# Substitutions in a minibinder against a threonyl-tRNA synthetase editing domain-containing protein

Target sequence: MKLLMFDTNEFWYKPFQKTLETAQTAVDEAAFADSLVIFVNVEEEDELQKDKSIRKAAENILWLAKKTGRTKVVLHSFAHLSESKSGIGFAEAALQGIRDRLAAKGLTVAITPFGYFLEFKIHVKGESLAKVWKSV

Starting minibinder, 94 residues: GELERYFYFHLDDEDFEEDLKMILELVKYFLGEADYLKKNGEKARALEYVKDDNGGTLRISVNGFTMKMEKNSKLSDENAKRLIEAVEELIKKQ

Co-folded model of the target and the binder:
């Protein structure tokens, strides 16, 4: 599982187009201030060790949240656009698992909509810890 | 309307090697999305670098993904060129 972790001043997204027939029909745009935005690539190999990958991802995000003082996290899946329906179900469950672990630690967590191309703008802070790449 | 994704990064020479790795990961993922968009009539790929008197404006545009460097970024011309060349090489492997 790969994590591109961003400490942001602002993150805004809007649904552009459905990529899945089963995507919800009433998905609105959203904006987040002073939030960690985590781009998550759920990889095929994660299916063999799902619980370990979820736990390690949550630990890395918690570490960054503590280092930056951020309490708000937004999770965004990259992989759901290139996967089969079974693969998108796994990616969605993985992000929900990460969210649940982070919420148990007192963080406020959102997940961007699955099954859409999203238009977005992300303003990353200029500090060195504002851009962190991890492979777990 | 067109699909627009904007990353506003602060890029400088101090963290350039790590920033390069992250940018290439982003480009790889948006190139993967491009396979889907190509089937539905995608935009032409474009790469550009723009520098002004107050610093560089770097724009990388790949199939509905645009990364724009903040005007106050302190990226040297050498590292800006390295970034563009690395992205171009990655695109050639498509």
């Amino acid at each position: 599982m790969k994590l591109l972790m961003f400490d942001t001043n602002e993150f805004w997204y809007k649904p552009f187009q459905k990529t899945l027939e089963t995507a919800q029909t009433a998905v609105d745009e959203a904006a987040f201030a002073d939030s960690l935005v985590i781009f998550v690539n759920v990889e095929e190999e994660d299916e063999l060790q799902k619980d370990k990958s979820i736990r390690k991802a949550a630990e890395n995000i918690l570490w960054l949240a503590k280092k930056t003082g951020r309490t708000k996290v937004v999770l965004h899946s990259f992989a759901h656009l290139s996967e089969s329906k079974s693969g998108i179900g796994f990616a969605e469950a993985a992000l929900q698992g990460i969210r649940d672990r982070l919420a148990a630690k007192g963080l406020t967590v959102a997940i961007t909509p699955f099954g859409y191309f999203l238009e977005f703008k992300i303003h990353v802070k200029g500090e060195s810890l504002a851009k962190v790449w991890k492979s777990v | 309307g067109e699909l627009e994704r904007y990353f506003y990064f602060h890029l400088d020479d101090e963290d350039f090697e790590e920033d390069l790795k992250m940018i290439l990961e982003l480009v790889k993922y948006f190139l993967g999305e491009a396979d889907y968009l190509k089937k539905n009539g995608e935009k032409a790929r474009a790469l550009e670098y723009v520098k002004d008197d107050n610093g560089g404006t770097l724009r990388i545009s790949v199939n509905g993904f645009t990364m724009k460097m903040e005007k106050n970024s302190k990226l040297s011309d050498e590292n800006a060129k390295r970034l563009i060349e690395a992205v171009e090489e990655l695109i050639k492997k498509q």

The site on the target, a threonyl-tRNA synthetase editing domain-containing protein, combined a strand edge with a hydrophobic surface. Binder strand 1 paired through the backbones of E4, Y6 and Y8 with target F120, I122 and V124. Binder helix 1 lay across target L4, F6, F78, F117 and W133. All structures and binding outcomes were computed predictions, not measurements.

(1) E2N + H10T likely made a better binder than the starting design. In the loop after strand 1, T10 kept the histidine's packing against target G126 and its backbone hydrogen bond to target K131, while N2, near the N terminus, only grazed target F16. The contacts did not explain the gain. Both substitutions were carried forward.

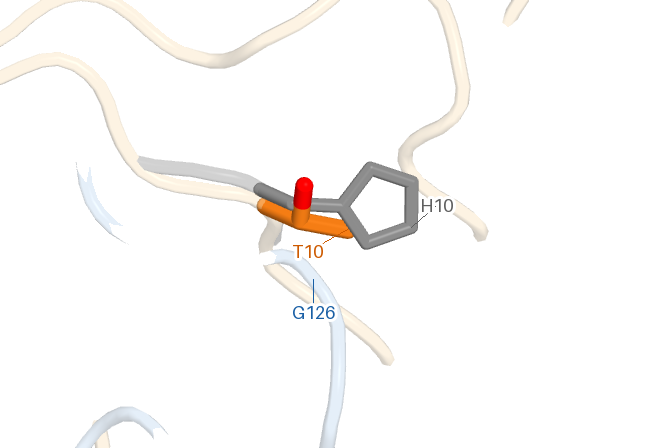
H10T beside target G126, with the old side chain in gray, the new one in orange and the target in blue. Throughout, dashed lines are the polar contacts of just the one model drawn; only those that persist from model to model count as bonds in the text.

(2) For L3E + L26I, the predicted outcome relative to the best design so far was a loss. Binder loop residue L3 had rested against target F16, F117 and E119, but glutamate kept only F16. In helix 1, L26 had packed against target L4, F39 and F78, whereas isoleucine merely brushed target L4 and F6. Either loss of hydrophobic packing could have been responsible.

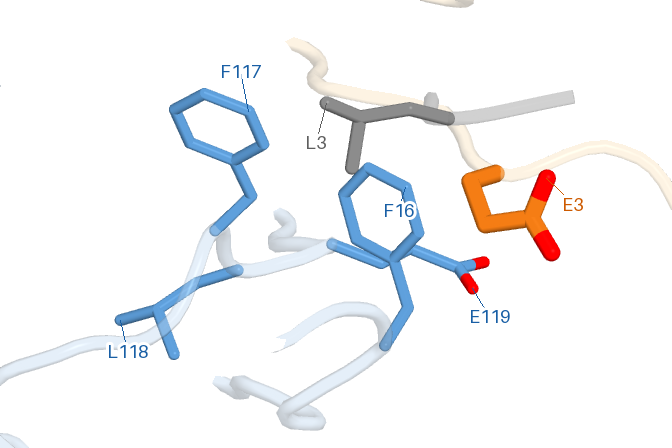
L3E with target F16, F117, L118 and E119.

(3) When E25Y + Y29F was applied, binding was predicted to remain about the same. In helix 1, Y25 gave up a salt bridge to target K2 but added a hydrogen bond to target N41 and packing against target F78. Binder F29 kept target F78 and also reached A79. The new contacts may have offset the lost charge pair, and the substitutions were not retained.

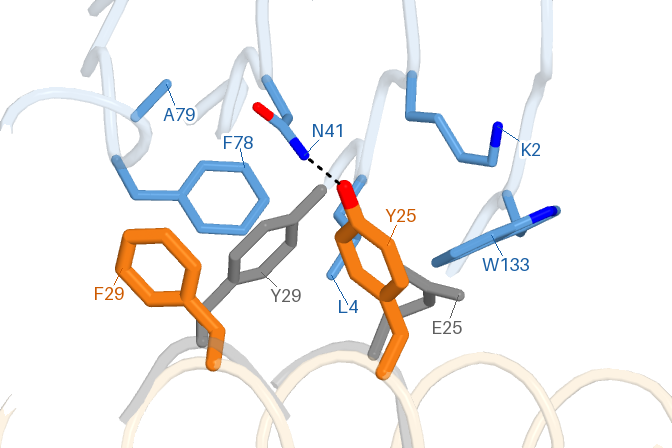
E25Y and Y29F with target K2, L4, N41, F78, A79 and W133.

(4) The computed consequence of K21M + M22Y + K28Q was weakened binding. Of these helix 1 positions, only 22 touched the target steadily. Tyrosine kept the methionine's contacts with target L4, F6, K131, V132 and W133 and hydrogen-bonded to the backbone of target M5. However, binder D19, E25 and L26 each lost a contact, suggesting that the bulky ring disturbed the seating of the helix.

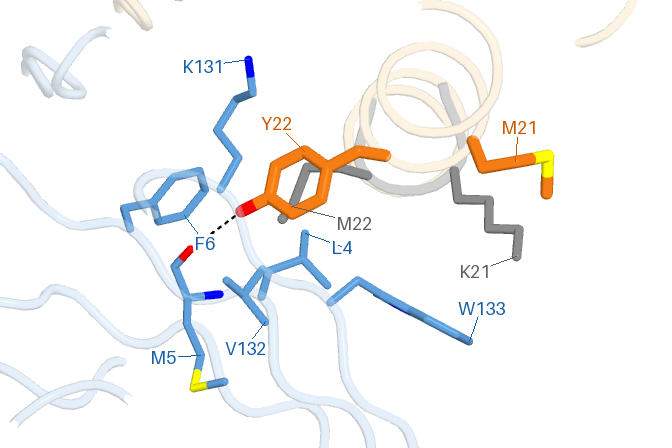
M22Y and K21M with target L4, M5, F6, K131, V132 and W133.

(5) With L3V + E33L, the binder was expected to bind far less avidly. The shorter V3 no longer reached target F117, while L33 in helix 1 lay against that ring as glutamate had. The salt bridge from binder E25 to target K2 also disappeared. Reduced cover of F117 may have contributed, although the two substitutions were not separated.

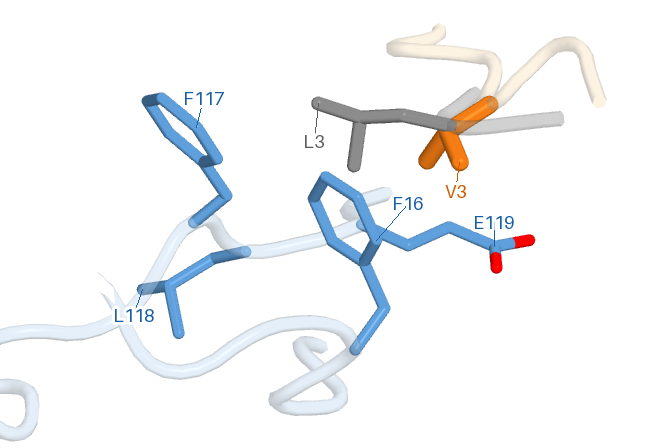
L3V with target F16, F117, L118 and E119.

(6) L3F + F7N was evaluated, and the predicted verdict was a large loss. The mutant could not be placed reliably on the target, so its contacts were unknown. In strand 1, F7 had sat among target F6, F39, F120 and I122. A small polar amide would plausibly suit that hydrophobic cluster poorly, though the larger ring at binder position 3 may also have mattered.

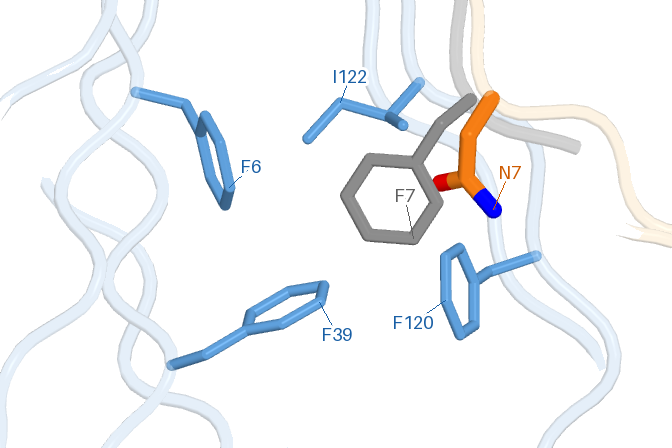
F7N with target F6, F39, F120 and I122.

(7) R5N + E33I was predicted to be on par with the best design so far. In strand 1, N5 stayed against target F120 and traded packing with target E119 for a hydrogen bond to the backbone of target L118. Binder I33 kept target F117 and added L81, while binder E25 lost its salt bridge. Both positions appeared to tolerate some change, but neither substitution was kept.

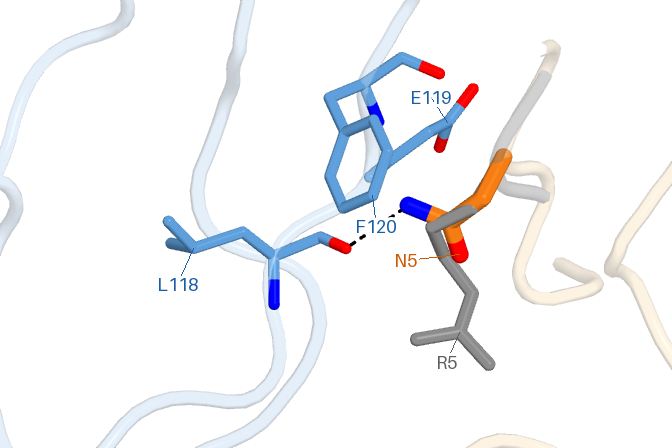
R5N with target L118, E119 and F120.

(8) The modelled binding outcome for L3D + E33I was a large loss. Binder D3 formed a backbone hydrogen bond to target E119 but left target F117, which binder I33 still touched. The backbone pairing of binder E4 with target F120 was also lost. Since E33I had been tolerated in mutant 7, the aspartate was the likelier cause, perhaps by loosening the start of strand 1.

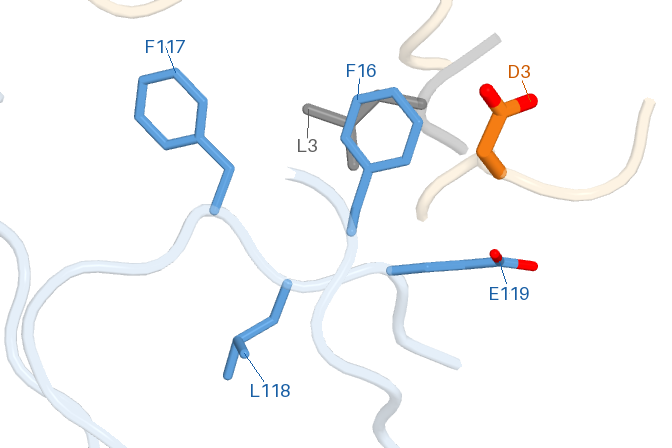
L3D with target F16, F117, L118 and E119.

(9) When L3D + Y6D was applied, binding was predicted to weaken. Binder D3 retained only target F16. In strand 1, D6 preserved the tyrosine's backbone bonds to target F120 and I122 and its contact with target K121, without forming a salt bridge. The lost leucine packing again offered the simplest explanation.

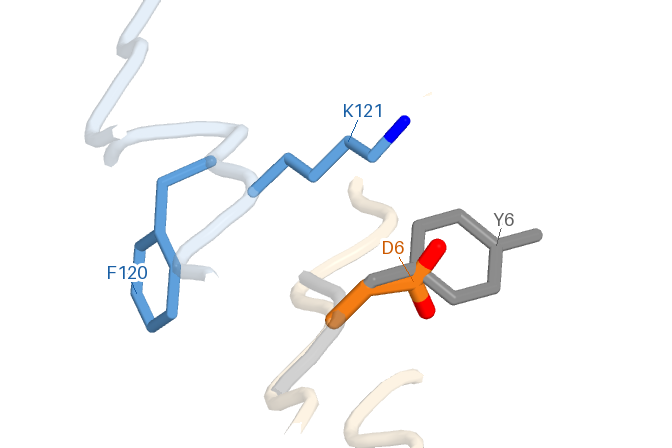
Y6D with target F120 and K121.

(10) The predicted consequence of E4R + D12N was strengthened binding. In strand 1, R4 kept the backbone bond to target F120, and loop residue N12 lightly touched target G126, where aspartate had made no lasting contact. Replacing a negative charge with a positive one near target E119 may have helped, but neither substitution was tested alone. Both were carried forward.

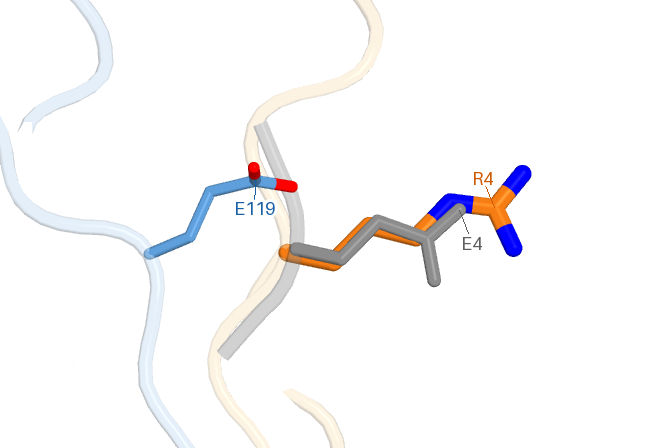
E4R beside target E119.

(11) With Y29E + T66R, the binder was expected to bind far less avidly than the best design so far. No dependable arrangement of the complex emerged. Binder Y29 had leaned on target F78 from helix 1, whereas T66 in strand 4 had made no stable contact. Exchanging an aromatic partner of F78 for a charge was a plausible cause, although an effect of R66 could not be excluded.

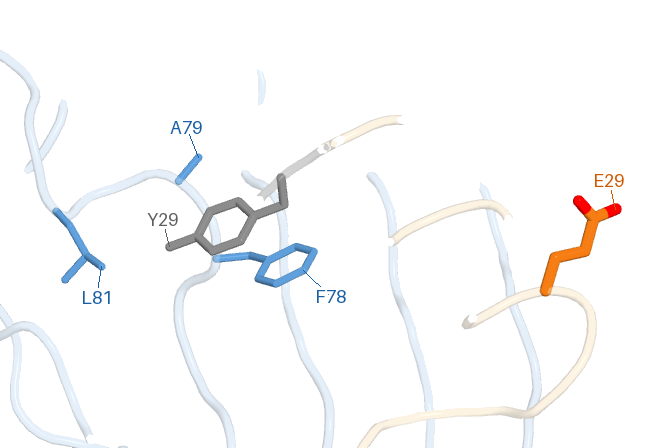
Y29E, laid onto the earlier design's pose, with target F78, A79 and L81.

(12) For F9Y + Y36N, the computed verdict was a loss. In strand 1, Y9 kept target V124 and K131 but lost target F6, perhaps because its hydroxyl suited that nonpolar spot poorly. In helix 1, N36 gave up the tyrosine's packing against target F117 and only skimmed target L81. A new salt bridge from binder R4 to target E119 apparently did not compensate.

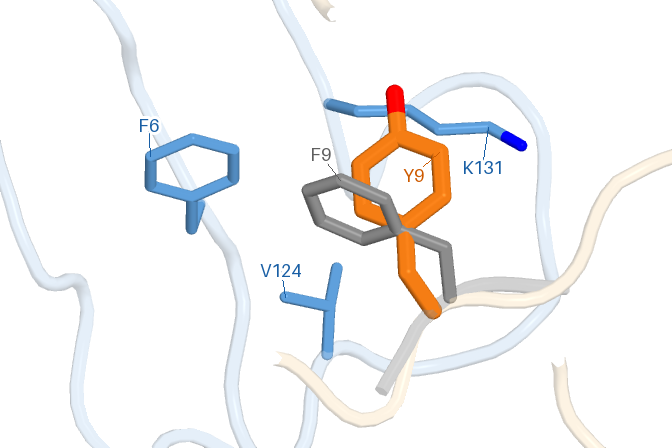
F9Y with target F6, V124 and K131.

(13) F7V + K21M gave a poorer predicted binder than the best design so far. Binder V7 lost target F6 and F39 and made only glancing contact with target F120 and I122. Binder M21 gained packing against target W133, which lysine had lacked. Valine was probably too small to fill the space left by the ring.

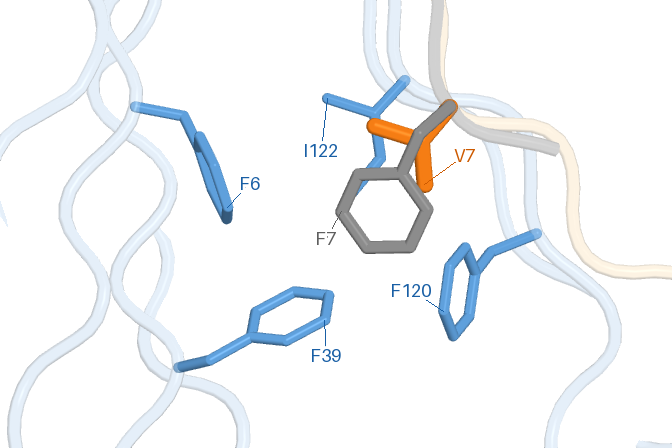
F7V with target F6, F39, F120 and I122.

(14) The predicted binding outcome for N2K + F7I + E18N was a loss. Binder I7 packed against target F120 and I122 but, like valine, missed target F6 and F39. Binder position 2 remained marginal, and position 18 in helix 1 had no persistent contact before or after. This again suggested that position 7 needed the reach of phenylalanine.

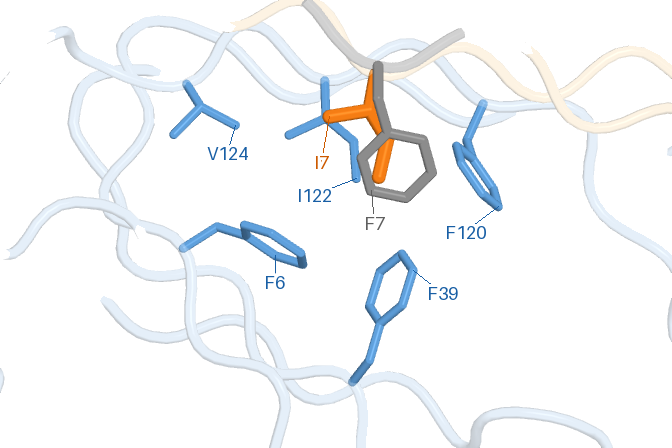
F7I with target F6, F39, F120, I122 and V124.

(15) When L3Y + R5F + Y6D was applied, binding was predicted to weaken sharply. Binder Y3 kept target F16 and F117 but lost E119, binder F5 stayed against target F120, and binder D6 maintained the strand pairing. However, binder F7 lost its contact with target F120. The new rings may have crowded this region, but the contacts only partly explained so large a loss.

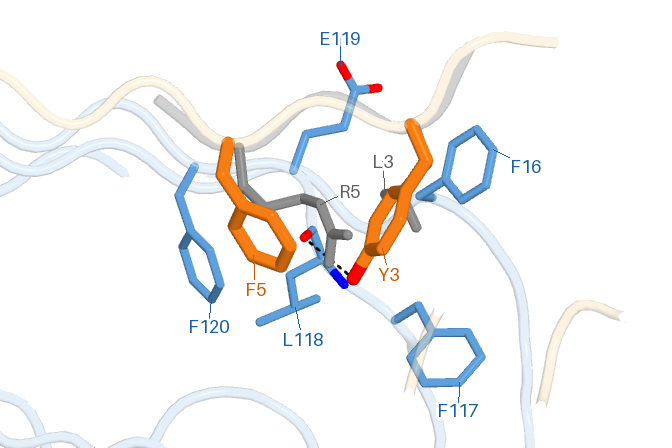
L3Y and R5F with target F16, F117, L118, E119 and F120.

(16) The computed consequence of K21R + M22I + K43V was strengthened binding. In helix 1, R21 gained packing against target W133, I22 kept all the methionine's partners, and neighboring E25 picked up target L4. Binder loop position 43 stayed out of steady contact. Arginine lying against the tryptophan, or a compact isoleucine seating the helix, could have helped, but their effects were not separated. All three were kept.

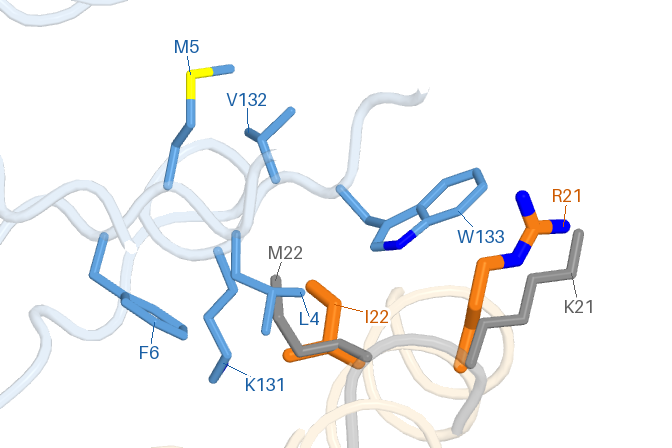
M22I and K21R with target L4, M5, F6, K131, V132 and W133.

Mutant 16 was the best design overall, carrying E2N + E4R + H10T + D12N + K21R + M22I + K43V. It was predicted to bind far better than the starting design, and its interface was modelled with confidence.

Final sequence: GNLRRYFYFTLNDEDFEEDLRIILELVKYFLGEADYLKKNGEVARALEYVKDDNGGTLRISVNGFTMKMEKNSKLSDENAKRLIEAVEELIKKQ

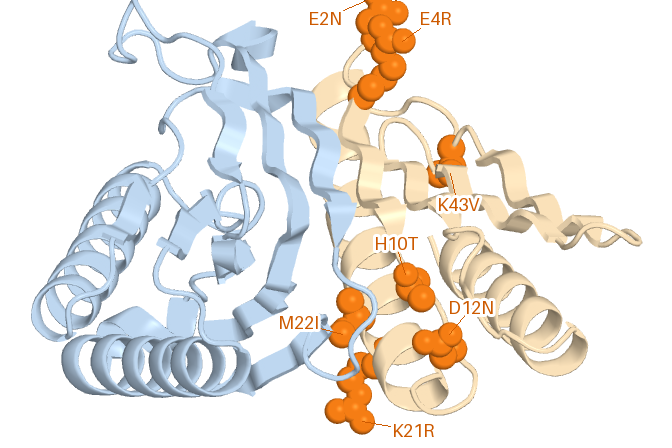
The final complex, with the target in pale blue, the binder in pale orange and side chains that differ from the start as orange spheres.

Overall, the predictions favored a binder strand paired with target F120, I122 and V124 and anchored by well-fitted hydrophobic side chains. These were phenylalanine at position 7, reaching target F6 and F39, phenylalanine at 9, and leucine at 3, spanning target F16, F117 and E119. Along the helix, they favored isoleucine at 22 and leucine at 26, with aromatic rings at 29 and 36 against target F78 and F117, respectively. Around this core, the best design paired binder R4 with target E119, binder D19 with target K131, and binder R21 with target W133.

The predictions disfavored mutants with acidic, shorter or aromatic replacements for binder L3, smaller residues at 7, tyrosine at 9 or 22, isoleucine at 26, or polar, nonaromatic residues at 29 or 36. Because every mutant combined substitutions, these preferences for individual positions remained inferences.